Tuning a nanobody against an archaeal OB domain protein

The starting design was a 119-residue nanobody that sat across the strands and loops of an archaeal OB domain-containing protein, touching it with all three CDR loops and part of its framework.

Target: MTLTRQTAKKCMIKDILEGRYVRREGWEPNYLETNYGKISRVNLMGLIIGADEYSLTLDDGSGQISLRSFEETTILKGKLVGDIVLVIGRPRLFNEQRFIVPEIIKKIVNPKWIKYRKLELTRAKITIKPNNEEQSISEVKTESNITDALIKKITELDKGNGTIIEELFKYFEESKANRTINQLIEQGEIFEIKPGIVKVI

Starting nanobody: EVQLVESGGGLVQPGGSLRLSCAASGRTSSIDAMGWFRQAPGQEREFVALIRRMEGSTDYSDSAKGRFTISRDNAKNTVYLQMNSLKPEDTGVYFCAANSYSNPDKLYWGQGTQVTVSS

This is the structural model for those sequences.
Amino acid sequence: MTLTRQTAKKCMIKDILEGRYVRREGWEPNYLETNYGKISRVNLMGLIIGADEYSLTLDDGSGQISLRSFEETTILKGKLVGDIVLVIGRPRLFNEQRFIVPEIIKKIVNPKWIKYRKLELTRAKITIKPNNEEQSISEVKTESNITDALIKKITELDKGNGTIIEELFKYFEESKANRTINQLIEQGEIFEIKPGIVKVI
Amino acid sequence: EVQLVESGGGLVQPGGSLRLSCAASGRTSSIDAMGWFRQAPGQEREFVALIRRMEGSTDYSDSAKGRFTISRDNAKNTVYLQMNSLKPEDTGVYFCAANSYSNPDKLYWGQGTQVTVSS
């Protein structure tokens, strides 16, 4: 049984803390019901303000939340108090405490992406105003055609183990594709799961 | 990687009982839920029951409610399915399944154990 993986939703920690946690029956993923819709995977950017053996504390200016690992894994290693990180993970609720189980934690070193994230979240708030409560598709077409086409092709070619970057050069000009792939990786839209192999998360 | 090994299947008369076990090994600390699916010949695998390792909460299919009970022993990384009041339609291969906290969409599967209920 295979479920379609939801794309991680860019949001604030406050949205996670205030969202209604909905538990689904069986093997279906649980989700948060928020002003941004139903969210089962989140994309957060924030500052590490605390660290323990099995957890980190993330602060994005709107709130604080624990990132908890249930494995003695390397995902938390190398992340220090003071680092700014991008986090992909799943919200969980246990004993009335909310936390994120991280799938990916990536240090952000280019301040351009921090500023860009703040702009993205500001636009999302504006779009949710009552006058814009259409429950449909994106209404802003600011992304380049190659970006959308590249993400679509990555998803199309991915048979479960990711997409080989060199296979994309059959469909897109190599230098432009490489630049776009690098931007998508930096933005957290796709991830390099092995050298030369990417996946939409 | 998680490996799952089922045991306890067999032949039983209608109205009888069986207890299945599933032992997990490998990266067991990452396991979020463990449970059971079953598959009759010519049919798709269907959900039977699951139990969540941290919360202890359970879910059952409609056909399992009231007759089957899932339980766990976290120290042994083992789950049990107590099946009572068995019917011929419960016949099939019972597969243990597990997922992880970080990637709940990927299920790990055991090899299955045969349960046959015949009069």

Residues are numbered sequentially along each chain, not by an antibody scheme. The nanobody cradled target W27 with A33, F37, F47, L50, A97, N99 and L107. Its R27 formed a salt bridge with target E71, its D32 and E55 with target R92, and its D105 with target R90.

However plausible, these structures and binding effects were all computed, not measured. Each step made swaps in the best design so far, the parent, which stayed in place unless beaten.

Step 1 was Y101L+D105E, in CDR3. Y101 had rested on target F70, R92 and V101, while D105 paired with target R90. Together the swaps were a predicted improvement for binding, and the variant became the parent. Leucine kept the tyrosine's partners. Glutamate, one carbon longer than aspartate, kept the salt bridge and also reached target L3, R5 and P29. That reach may have outweighed the loss of binder E55's bridge to target R92.

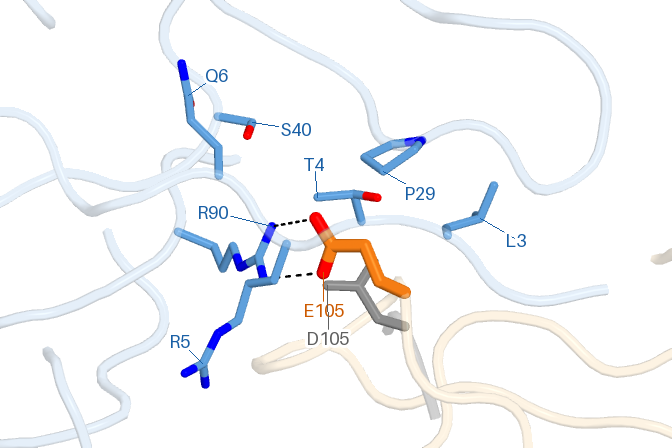
D105E near target L3, R5, P29 and R90, with the old side chain gray, the new one orange and target residues blue. Only one of the repeated predictions is pictured each time, with dashes for its possible hydrogen bonds; the text counts only contacts that most of the models share.

Step 2 tried E55W+S102I. In CDR2, E55 had paired with target R23 and touched F94, while the backbone of S102 in CDR3 hydrogen-bonded to target R90. In the prediction, the swaps appeared to impair binding severely. No reliable pose emerged, so lost charge and added bulk were only possible causes.

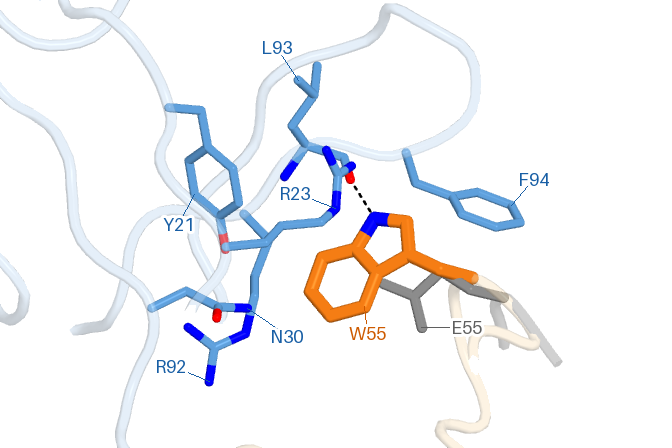
E55W beside target R23, R92 and F94.

Step 3 made S29L+S30R in CDR1. S29 had hydrogen-bonded to the backbone of target F70, and S30 grazed target F70 and E71. The modelled complex was likely looser than the parent's. Both new side chains only brushed target E71, and the hydrogen bond vanished, suggesting that the extra size bought nothing.

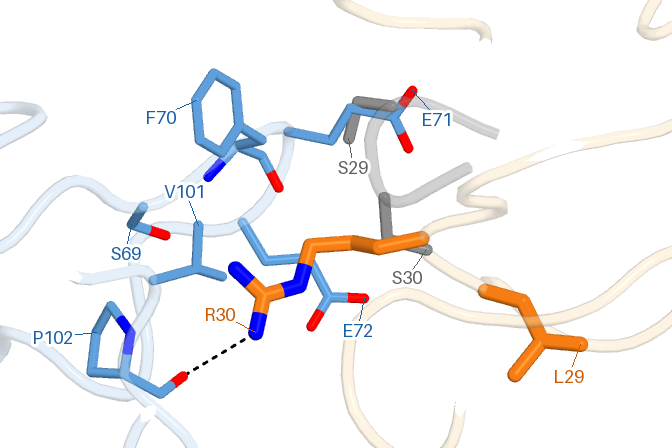
S29L+S30R beside target F70 and E71.

Step 4 was P104A+E105D, in CDR3. P104 had lain against target P29 and R90, and E105 against target L3, R5 and P29 while bridging to R90. With these swaps, the nanobody was expected to bind far worse. It could not be placed with confidence. Trimming both neighbors may have removed too much contact surface.

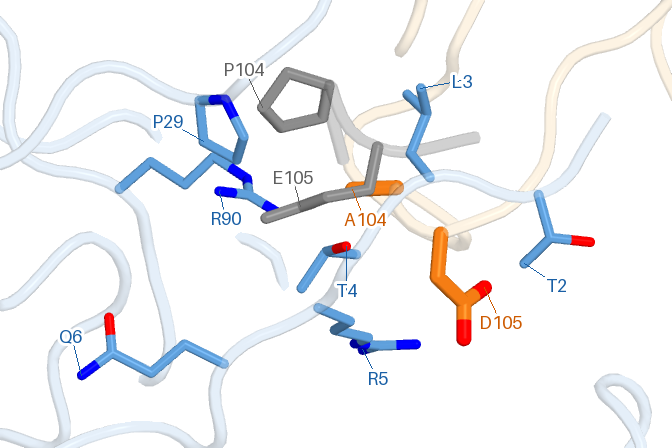
P104A+E105D near target L3, R5, P29 and R90.

Step 5 introduced S102T+P104V, where S102 had made its backbone hydrogen bond to target R90 and P104 touched target P29 and R90. Against the parent, predicted binding was stronger, and both swaps were carried forward. T102 traded that bond for contact with target E103, V104 kept proline's partners, and binder E55 regained target R92. The small branched side chains may have fitted this surface better, though neither was tested alone.

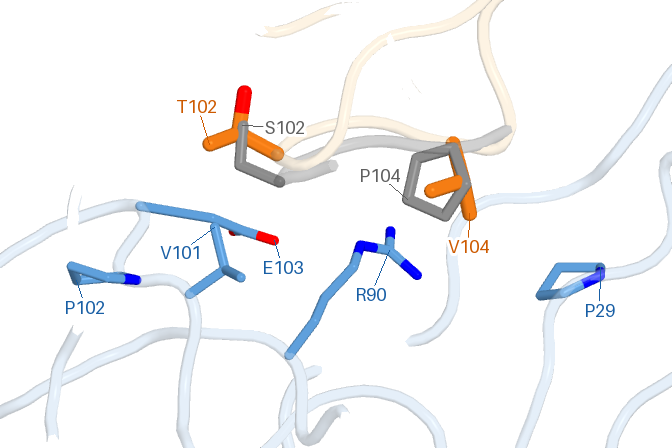
S102T+P104V near target P29, R90 and E103.

Step 6 tried R52K+V104P. R52 in CDR2 had hydrogen-bonded to the target backbone at R24 and G26, and V104 touched target P29 and R90. When the swaps entered the parent, computed binding declined. Proline retained valine's partners, but lysine lost the hydrogen bonds. Arginine's broad, forked tip probably suited that backbone better, although restoring proline may also have cost something.

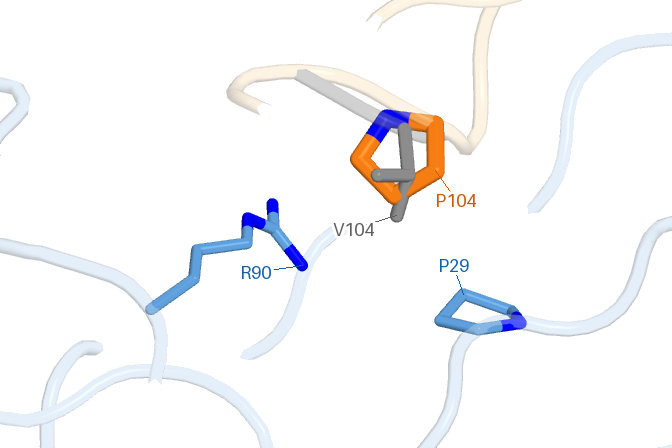
V104P beside target P29 and R90.

Step 7 was M34K+E55D. M34 in CDR1 had only skimmed target W27, while E55 paired with target R92 and leaned on F94. The pair was a predicted setback for binding. The shorter D55 lost the salt bridge and most of its contact with F94, suggesting that negative charge needed enough reach. K34 stayed marginal to the interface, but its charge could have disturbed the nanobody's own core.

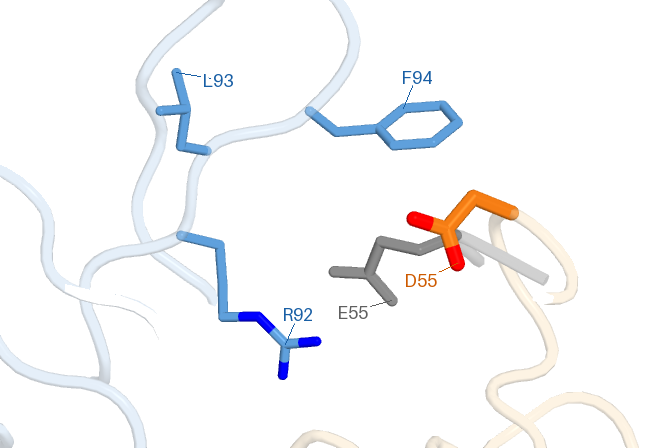
E55D beside target R92 and F94.

Step 8 made D59N+L101M. D59 in CDR2 had touched target E25 and G26, hydrogen-bonding to the G26 backbone, and L101 lay on target F70. The swaps appeared to weaken modelled binding. Methionine still met F70, but N59 let go of G26, and binder R52 lost its bond to target R24. A poorer hold on that target loop seemed the likelier cause.

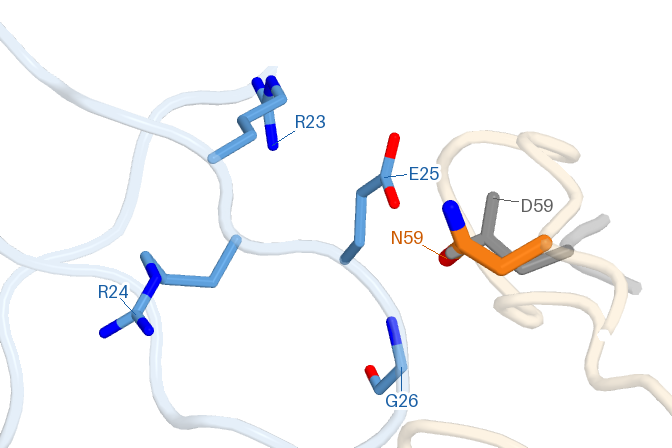
D59N beside target R24, E25 and G26.

Step 9 tried S29Q+D59E. Both old residues had hydrogen-bonded to the target backbone, S29 at F70 and D59 at G26. This complex was predicted to be much looser than the parent's. E59 kept its bond, but Q29 did not, while binder R52 lost target R24 and binder E105 lost target P29. The longer side chains may have nudged the whole interface out of position.

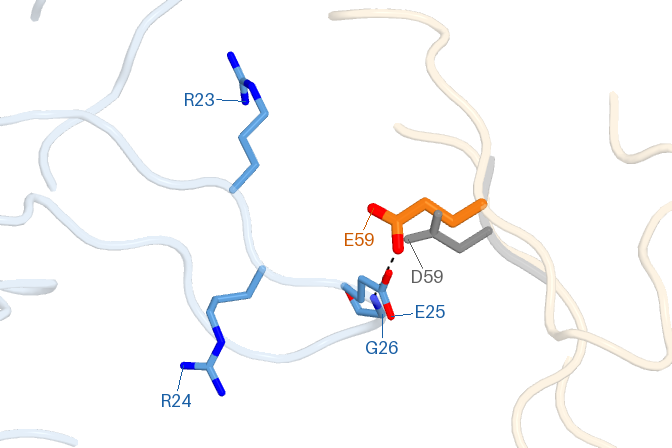
D59E beside target R24, E25 and G26.

Step 10 was E105V+L107I, in CDR3. E105 had engaged target L3, R5, P29 and R90, and L107 helped enclose target W27. Given these swaps, the nanobody was expected to bind much worse. There was no dependable pose to inspect, but valine cannot form a salt bridge, and isoleucine's different branching may have fitted W27 poorly.

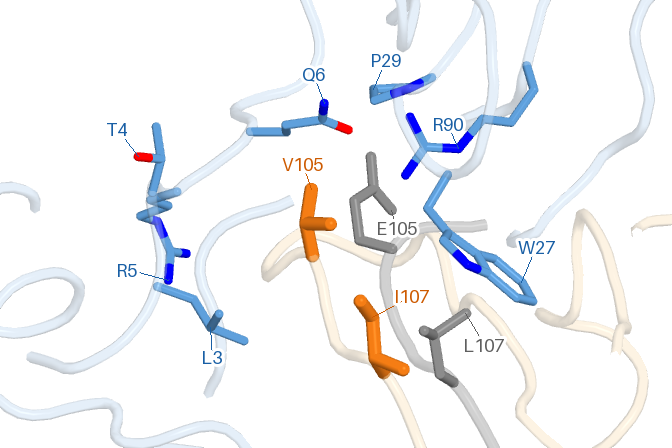
E105V+L107I near target R5, W27 and R90.

Step 11 introduced S29A+S100T. S29 had bonded to the backbone of target F70, while S100 in CDR3 had no lasting target contact. Compared with the parent, computed binding was stronger, and this variant took its place. A29 only grazed target F70 and E71, and T100 still had no steady partner. The contacts did not explain the gain, but the serine's hydrogen bond was apparently dispensable.

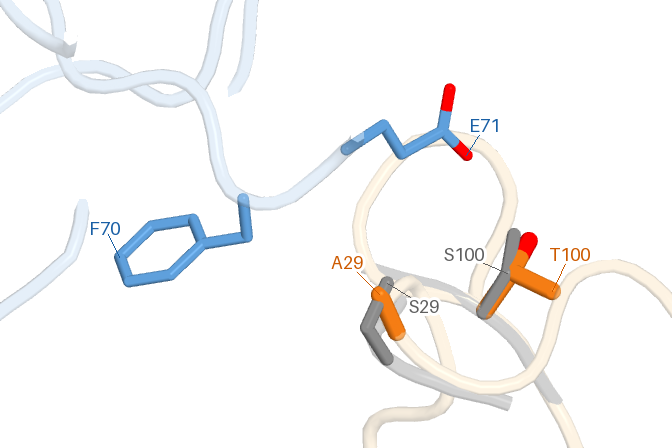
S29A+S100T with target F70 and E71.

Step 12 made S30N+L107V. In the new parent, S30 hydrogen-bonded to target E71, and L107 touched target M1 and W27. Once the swaps were introduced, predicted binding declined. Asparagine preserved the E71 contacts, whereas V107 lost steady contact altogether and binder E105 slipped from target P29. Valine was probably too short to fill leucine's place.

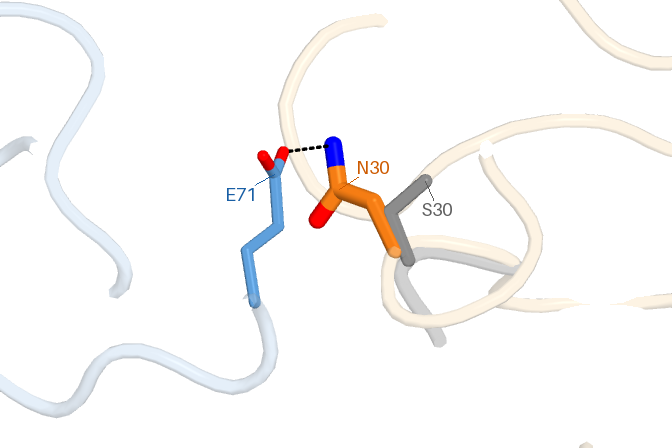
S30N beside target E71.

Step 13 was E105Y+L107Y. Besides its packing and its bridge to target R90, E105 had by now made a backbone-to-backbone hydrogen bond with target L3. L107 lay against target M1 and W27. The swaps were a large predicted setback, with no trustworthy pose. The aromatic rings may have been too bulky, and the charge that complemented R90 was gone.

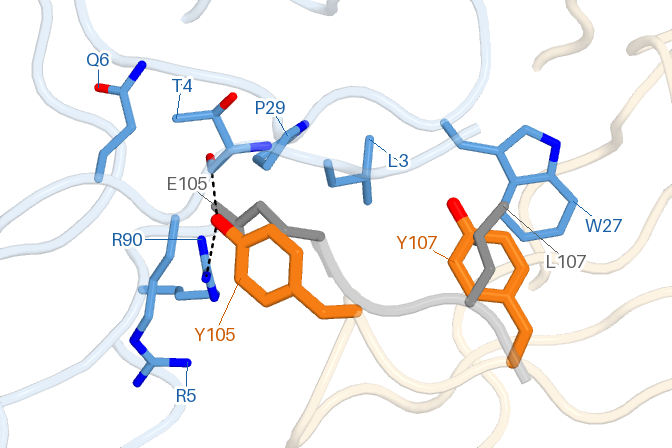
E105Y+L107Y near target L3, W27 and R90.

Step 14 tried L50I+L101G. L50 in CDR2 had rested on target G26 and W27, and L101 on target F70. In the model, the pair appeared to impair binding. Isoleucine kept the same partners, but glycine scarcely reached the target. Binder D32 and R53 picked up contact with F70, perhaps too little to replace a hydrophobic side chain on that ring.

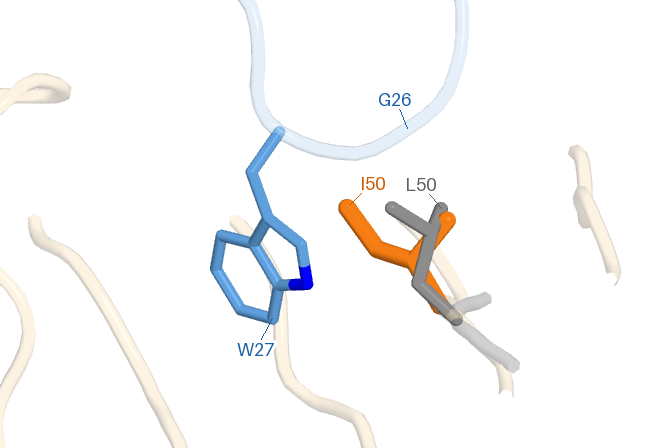
L50I beside target G26 and W27.

Step 15 made L101I+E105M, where L101 had covered target F70 and E105 met target L3, R5, P29 and R90. The predicted complex was likely far looser than the parent's, and its arrangement was uncertain. Methionine offers length without charge, so losing the salt bridge was a plausible cause, though isoleucine may have contributed.

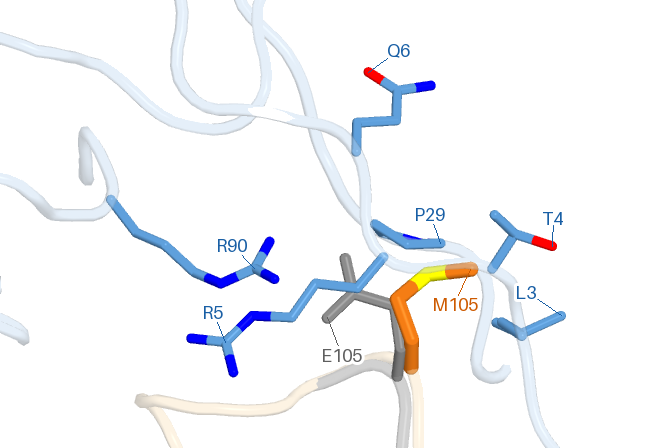
E105M, overlaid on the parent's pose, near target L3, R5, P29 and R90.

Step 16 was G35A+V104F. G35 in CDR1 had lain just within reach of target W27, and V104 sat against target P29 and R90. With both swaps made, the nanobody was expected to bind far worse. No convincing pose was found. Each swap added volume, so crowding at either site was possible.

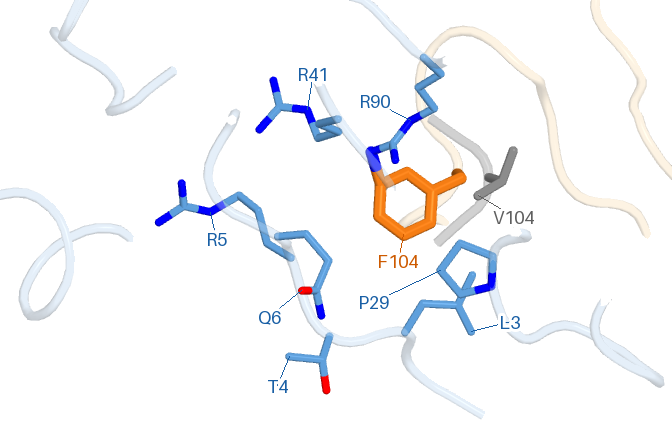
V104F near target P29, R41 and R90.

Step 17 tried N103D+E105D, in CDR3. N103 had touched target R5, and E105 spanned target L3, R5, P29 and R90. Relative to the parent, predicted binding was much weaker. D103 hardly met R5 despite their opposite charges. D105 kept R5 and the R90 bridge but lost L3 and P29, and binder T102 and V104 also shed contacts. Charge alone seemed insufficient to seat this loop.

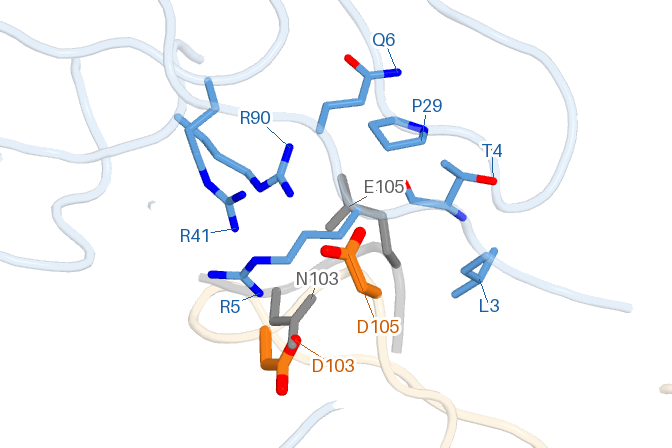
N103D+E105D near target L3, R5, P29 and R90.

The best design overall came from step 11 and carried S29A+S100T+Y101L+S102T+P104V+D105E. It was predicted to bind far better than the start, with a confidently modelled interface.

Final nanobody: EVQLVESGGGLVQPGGSLRLSCAASGRTASIDAMGWFRQAPGQEREFVALIRRMEGSTDYSDSAKGRFTISRDNAKNTVYLQMNSLKPEDTGVYFCAANTLTNVEKLYWGQGTQVTVSS

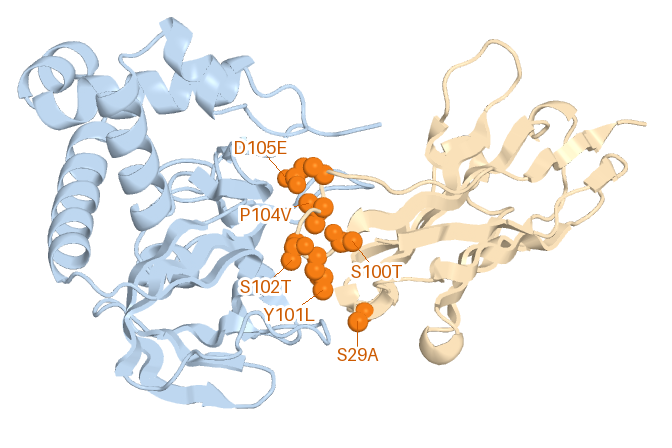
The whole final complex, with the target pale blue, the nanobody pale orange and side chains that differ from the start as orange spheres.

Because the swaps came in pairs, lessons about single positions remained inferences. The predictions favored a snug, mostly hydrophobic cradle for target W27, including binder F37, F47, L50 and L107, with leucine at binder 101 against target F70. At binder 105 they favored glutamate, which combined a charge for target R90 with the reach to touch L3, R5 and P29. Every pair that replaced it fared far worse. Nearby, compact T102 and V104 suited the binder's CDR3.

In CDR2, the predictions favored R52 and D59 for hydrogen bonds to the target backbone around G26, and E55 for target R23 and R92. In CDR1, they favored a small side chain at 29. The things to avoid in the binder were large aromatics at 55, 104, 105 and 107, shorter acids at 55 and 105, an uncharged residue at 105, and cutting back the leucines at 101 and 107.